# Mutating a nanobody against signal peptidase I

The target is signal peptidase I from *Hazenella coriacea*.

Target sequence, possibly a single domain: MSPNLDDGEIVVMKKAQGVERGEIIFFRSENYNYIKRVIGLPGDRLDLKGGRVYLNGSLLEERYLGQLDQIEIESIHVPKDHLFVLGDDRLNSIDSRHFGFIPIKNVEGIILQ

Starting nanobody, numbered sequentially: EVQLVESGGGLVRAGGSLRLSCAASLRTFSFSDYVMGWFRQDPGKEREFVAAISWNGSITSYPDSVKGRFTISKDNARNAVYLQMNNLKPEDTAVYYCAVARTLSRRVADVDYWGQGTQVTVSS

Backbone model:
Amino acid sequence: MSPNLDDGEIVVMKKAQGVERGEIIFFRSENYNYIKRVIGLPGDRLDLKGGRVYLNGSLLEERYLGQLDQIEIESIHVPKDHLFVLGDDRLNSIDSRHFGFIPIKNVEGIILQ
Amino acid sequence: EVQLVESGGGLVRAGGSLRLSCAASLRTFSFSDYVMGWFRQDPGKEREFVAAISWNGSITSYPDSVKGRFTISKDNARNAVYLQMNNLKPEDTAVYYCAVARTLSRRVADVDYWGQGTQVTVSS
Repeated sequence: MSPNLDDGEIVVMKKAQGVERGEIIFFRSENYNYIKRVIGLPGDRLDLKGGRVYLNGSLLEERYLGQLDQIEIESIHVPKDHLFVLGDDRLNSIDSRHFGFIPIKNVEGIILQ
Repeated sequence: EVQLVESGGGLVRAGGSLRLSCAASLRTFSFSDYVMGWFRQDPGKEREFVAAISWNGSITSYPDSVKGRFTISKDNARNAVYLQMNNLKPEDTAVYYCAVARTLSRRVADVDYWGQGTQVTVSS
């Protein structure tokens, strides 16, 4: 039974289809639960230069970021049915820069505000 | 302290193939918890990024100079990492190093552990 929801409440619910870029998702990988932002969708090309994300050749606007690392990764191609995810705290997050792509089927919910 | 040992290097004619392997000296050091990579080096020069593979193996990365010719792979069950090198060119001649890092970054500064190196020589 769903409670009444007020403005600003975070509601976690599983989507049957369609995860969108920029959404914060809850998913399970190995024995851990993760909350990360979707950066890459199936078919995307990503490069990380100086810790900044280039999506299909264009700098991705990421207003939520603070301090960045200096990571250099090129030619990330997101396959079918997979996501590339990053934590907003780039210096302290363990995410797709480490473990790789995650399957969309592993998404258990989306964090709303 | 972990030691990484490469094997499979040698002399090959241009157009040929080699497969490099990397193993860890410590059994408790699991490659599944790390990004693995390959770098190469000519004498007197800085090490050059060749390939990287994510913890789960789903992301691989290469510079344009080797893309389409080299393939990194890992077998986490056997705790091994490989570099398949096809259509080798004289320019690929170098000492090849296995590398362990936390991220897929190509920077030398982001490597945590280096292997001993194995010589690859490609003759014309």

All structures and binding outcomes here come from computation rather than experiment.

## Mutant 1: S54K

S54, in the nanobody's CDR2 loop, only grazes target H98, F99 and G100. The predicted effect of lysine is strongly negative. No reliable pose emerges, perhaps because a long side chain cannot fit so near the target.

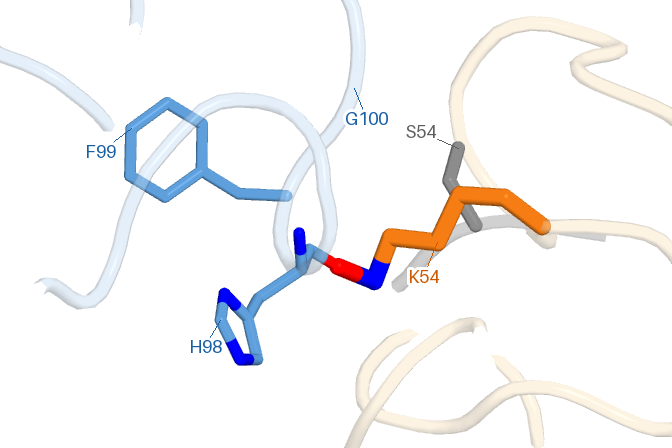
S54K beside target H98, F99 and G100, with the old side chain gray, the new one orange and target residues blue. Dashes in these pictures mark polar contacts in a single prediction; the text goes by what most predictions agree on, which may be fewer bonds.

## Mutant 2: I59V

I59 in CDR2 rests against target F84, G100 and F101. With valine, predicted affinity is much lower. Valine keeps these partners and adds target I76, so the contacts alone do not explain the loss.

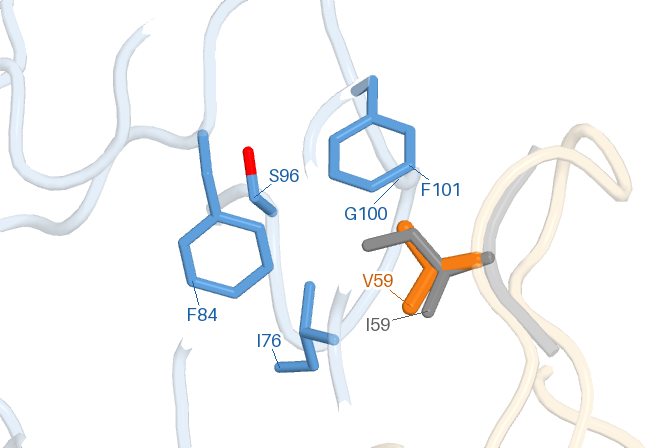
I59V with target I76, F84, G100 and F101.

## Mutant 3: S54R and S58V

Binder S54 lightly contacts target H98 through G100, while S58 lies against target F101 and hydrogen-bonds to its backbone. The pair of mutations is computed to be highly unfavorable. The complex cannot be modelled confidently. Either arginine's bulk or the lost hydroxyl at position 58 could be responsible.

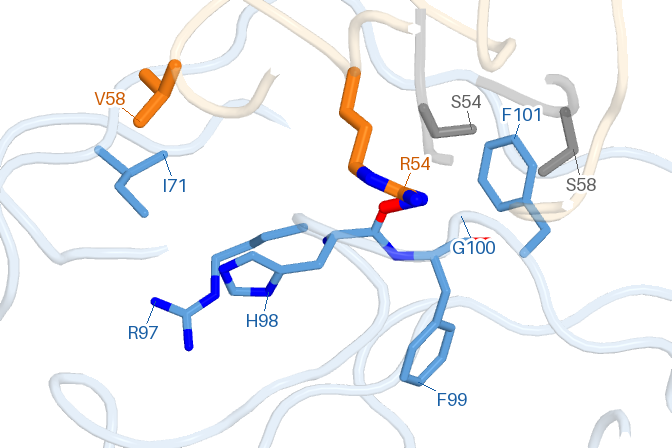
S54R and S58V beside target R97 through F101.

## Mutant 4: I59N

This mutation puts a polar amide where I59 meets target F84, G100 and F101. It is predicted to be severely deleterious. No convincing pose remains, plausibly because asparagine sheds water at a cost that two phenyl rings cannot repay.

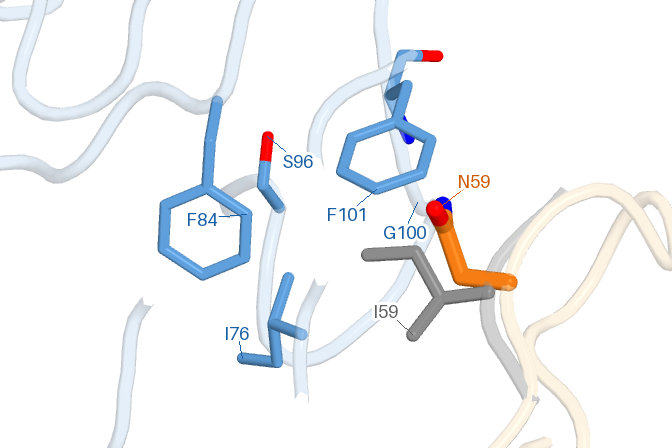
I59N overlaid on the earlier pose, near target F84, G100 and F101.

## Mutant 5: N56A and I59V

N56 in CDR2 touches target F99 and hydrogen-bonds to the backbone of F99 and F101, while binder I59 covers target F84, G100 and F101. The mutant is predicted to bind far more weakly, and its placement is uncertain. Alanine cannot form side-chain hydrogen bonds, but I59V is costly alone, so the share due to N56A is unknown.

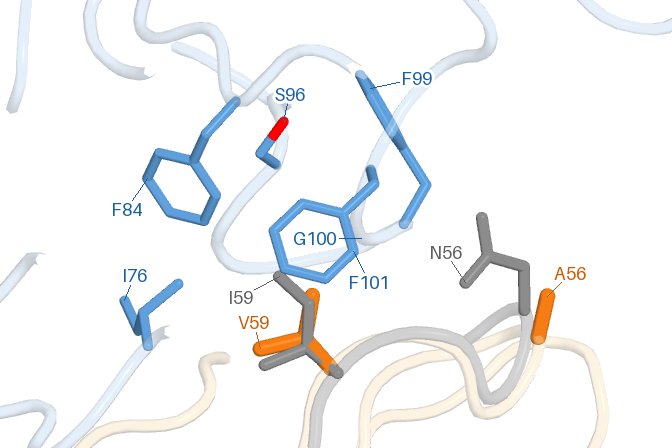
N56A and I59V with target F84, F99, G100 and F101.

## Mutant 6: S58R

Arginine replaces the small serine that contacts target F101 and bonds to its backbone. Predicted affinity is sharply lower. No dependable pose is found, suggesting that this close approach to the main chain needs a short polar group.

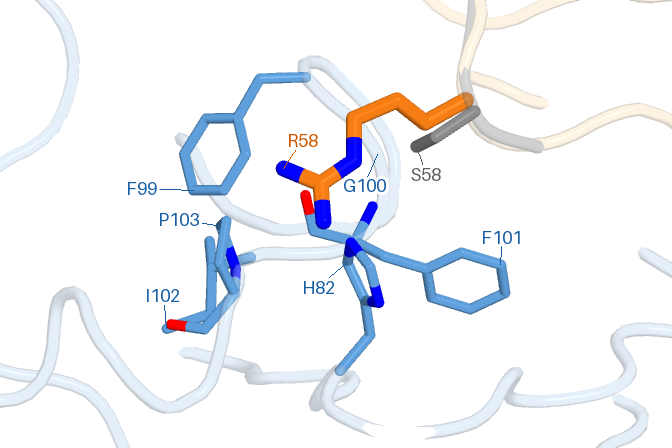
S58R overlaid on the earlier pose, beside target F99 through P103.

## Mutant 7: W55R and T103I

W55 in CDR2 lies against target I94, H98 and F99, with a main-chain hydrogen bond to H98. T103 in CDR3 touches target I71 and H98. Together the mutations are predicted to be beneficial, and this mutant replaces the starting nanobody as the best design so far.

R55 gives up target I94, keeps the H98 and F99 interactions and forms a salt bridge with target E30. I103 retains threonine's partners and adds target R97. Elsewhere, binder K67 pairs with target E74, while binder S61 and S105 lose hydrogen bonds to the target backbone. Charge pairing and broader nonpolar contact may both help, but neither mutation is tested alone.

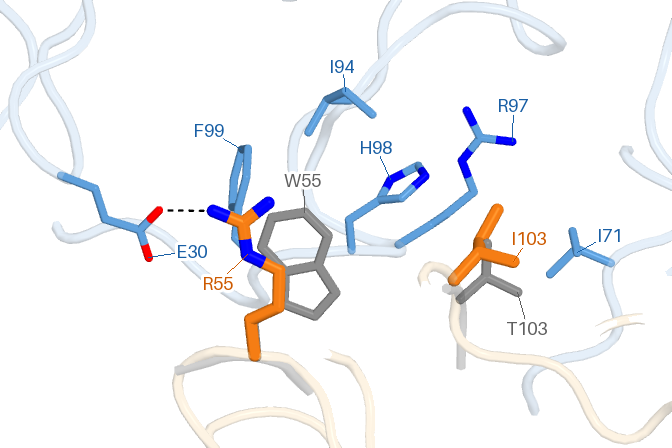
W55R and T103I with target E30, I71, I94, R97, H98 and F99.

## Mutant 8: R106K

In the best design so far, R106 in CDR3 contacts target E74 and forms a salt bridge with it. The lysine mutant is predicted to bind more tightly, so R106K is carried forward with W55R and T103I.

K106 forms salt bridges with both target E72 and E74, lies against E72 and makes a main-chain hydrogen bond to it. Binder S61 regains its bond to the E74 backbone, and binder I59 reaches target I76. Target E74 loses its pairing with binder K67 but is no longer near the acidic binder D64. The charge at position 106 is unchanged, so the gain probably reflects a better fit to the two glutamates.

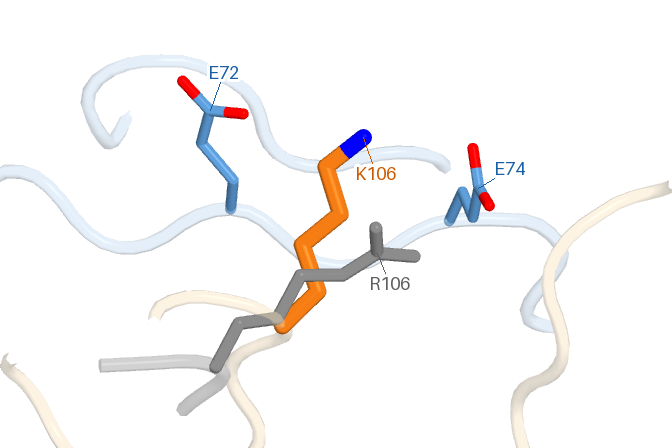
R106K with target E72 and E74.

## Mutant 9: D110I

D110 in CDR3 makes only glancing contact with target I71. Isoleucine here is computed to be very unfavorable. The nanobody adopts a different pose, with I110 against target M13, K14 and K15. The aspartate may support the loop's shape, or the new hydrophobic group may favor another surface.

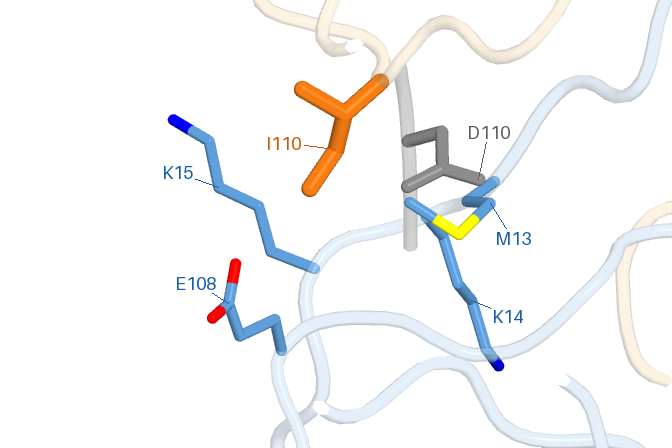
D110I near target M13, K14 and K15, with the old binder overlaid on the new pose.

## Mutant 10: R107G

R107 in CDR3 runs along target Q70 and E72 and hydrogen-bonds to the Q70 backbone. The predicted effect of glycine is negative. G107 holds no lasting target contact, and nearby binder S105 loses its bond to target E72. Removing the side chain probably loosens this part of the loop.

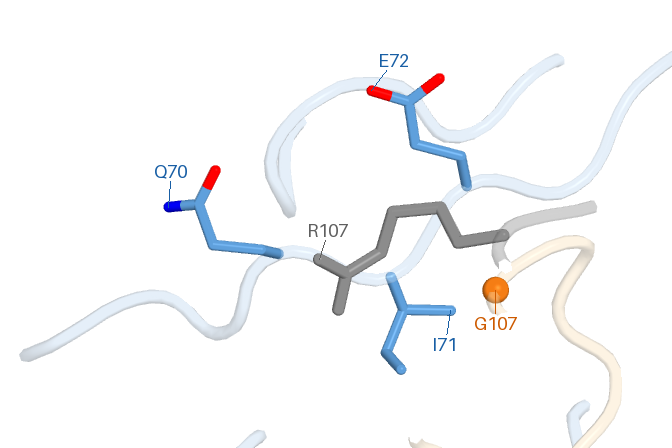
R107G with target Q70, I71 and E72.

## Mutant 11: S61D

S61 in CDR2 touches target I73 and hydrogen-bonds to the backbone of target E74. With aspartate, the nanobody is predicted to bind much more weakly. D61 keeps the I73 contact but loses the bond. A likely reason is that a carboxylate cannot donate a hydrogen bond as serine does, and it brings negative charge to an acidic stretch.

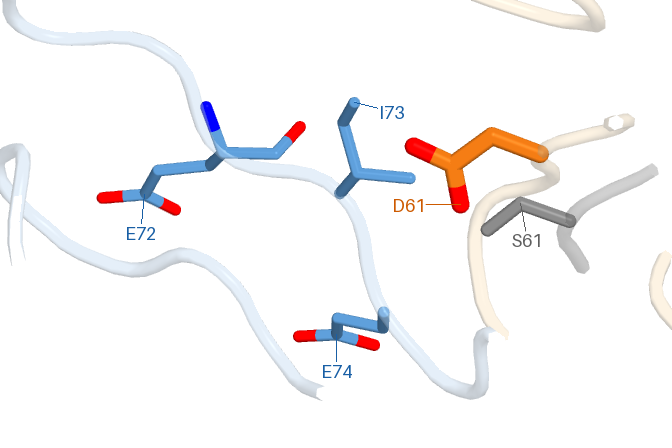
S61D with target E72, I73 and E74.

## Mutant 12: S54L

Leucine replaces the serine that skims target H98, F99 and G100. The mutation is predicted to be strongly deleterious, and no trustworthy pose results. Charged and nonpolar replacements fare alike here, which points to size as the problem.

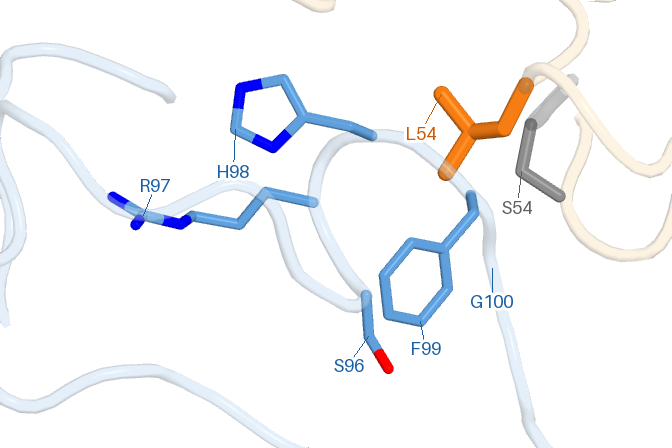
S54L beside target S96 through G100.

## Mutant 13: I59Q and S105H

Binder I59 now contacts target I76, F84, G100 and F101. S105 in CDR3 touches target I71 and hydrogen-bonds to the backbone of target E72. Predicted affinity is far lower for the double mutant, which has no well-defined pose. Glutamine may suit the hydrophobic patch as poorly as asparagine, though histidine could also contribute.

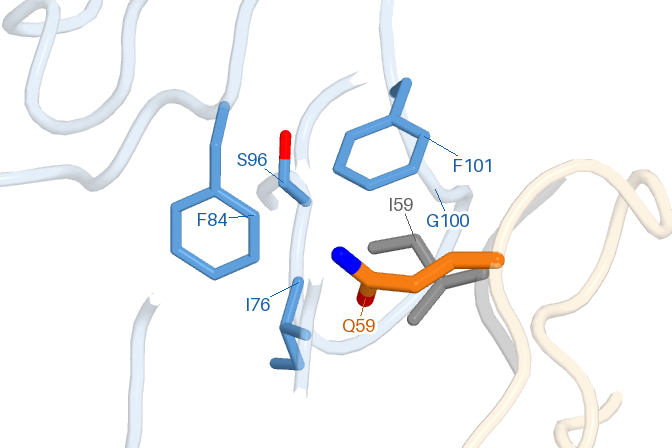
I59Q overlaid on the earlier pose, with target I76, F84, G100 and F101.

## Mutant 14: S105F

An aromatic ring replaces the hydroxyl of S105, which sits at target I71 and the E72 backbone. This is computed to be unfavorable. F105 finds no stable partner, and binder S61 loses its hold on target I73 and E74. The ring apparently offers nothing to offset the lost hydrogen bond.

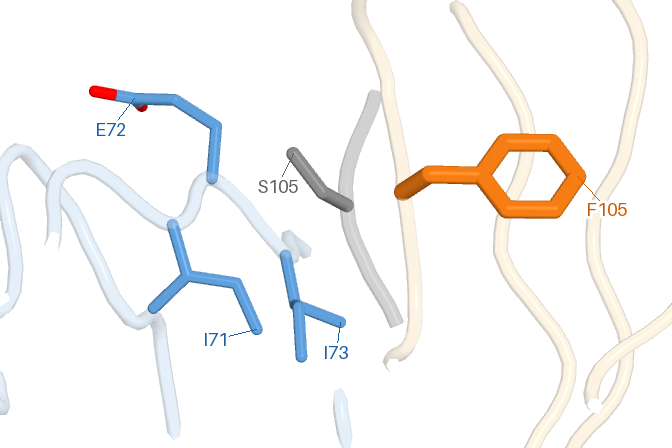
S105F with target I71, E72 and I73.

## Mutant 15: L104W

L104 in CDR3 leans on target R97, and their backbones share a hydrogen bond. Tryptophan has a large negative predicted effect. The pose shifts, and W104 leaves R97 to contact target I71 and I73 and bond through its backbone to target H98. The bulky indole probably cannot fit where leucine does.

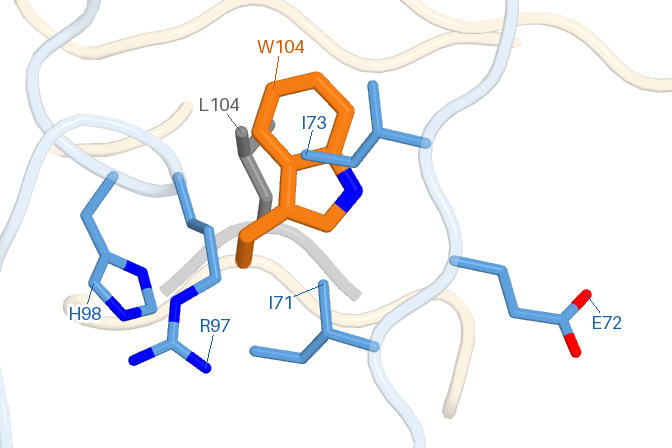
L104W near target I71, I73, R97 and H98, with the old binder overlaid on the new pose.

## Mutant 16: I59Q and S105R

These mutations replace I59, which covers target I76, F84, G100 and F101, and S105, which meets target I71 and E72. The mutant is predicted to bind far more weakly. Without a credible pose the cause is unclear, although lost hydrophobic packing and a lost hydroxyl are both plausible.

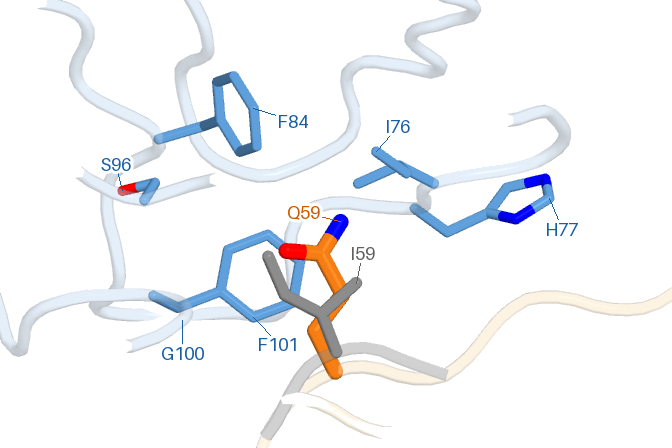
I59Q overlaid on the earlier pose, near target I76, H77, F84 and F101.

## Mutant 17: S105R

Here the only residue changed is S105, which touches target I71 and bonds to the E72 backbone. Arginine is predicted to be highly deleterious. R105 trades those interactions for a salt bridge with target D69, while binder N56, I59 and S61 each lose a contact and binder D64 approaches the like-charged target E74. The new ion pair seems too little to repay the wider disruption.

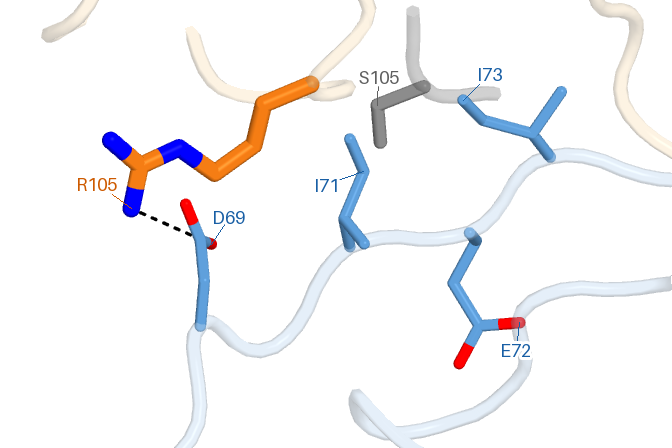
S105R with target D69, I71, E72 and I73.

## What the target wants from a binder

The best design overall is mutant 8, carrying W55R, T103I and R106K: EVQLVESGGGLVRAGGSLRLSCAASLRTFSFSDYVMGWFRQDPGKEREFVAAISRNGSITSYPDSVKGRFTISKDNARNAVYLQMNNLKPEDTAVYYCAVARILSKRVADVDYWGQGTQVTVSS

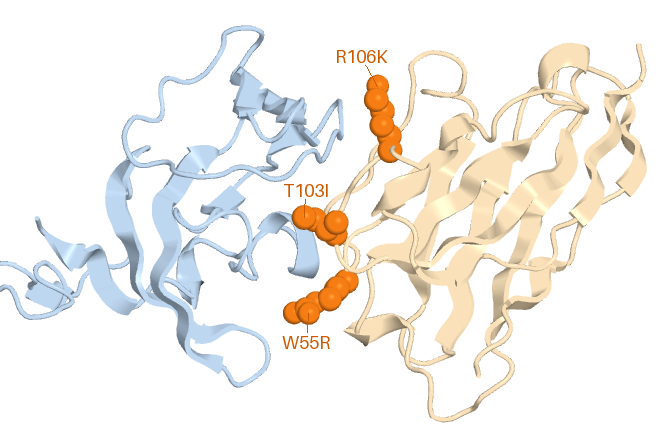
The final complex, with the target pale blue, the binder pale orange and the side chains of W55R, T103I and R106K as orange spheres.

CDR2 and CDR3 carry most of the modelled interface. The predictions favor basic binder residues facing the target's glutamates: R55 at E30, K106 at E72 and E74, and R107 along Q70 and E72. They also favor aliphatic packing, with I59 on target I76, F84 and F101, I103 on target I71, R97 and H98, and L104 on target R97. The support for R55 and I103 applies only to the pair.

Small polar residues are preferred where the binder meets the target's backbone. N56, S58, S61 and S105 supply hydrogen bonds there, and S54 appears to have little room to grow. The predictions argue against bulkier side chains at binder positions 54, 58, 104 and 105, a shorter or polar one at 59, an acid at 61, glycine at 107 and isoleucine at 110. Added positive charge is expected to help only where it leaves the surrounding packing and hydrogen bonds largely intact.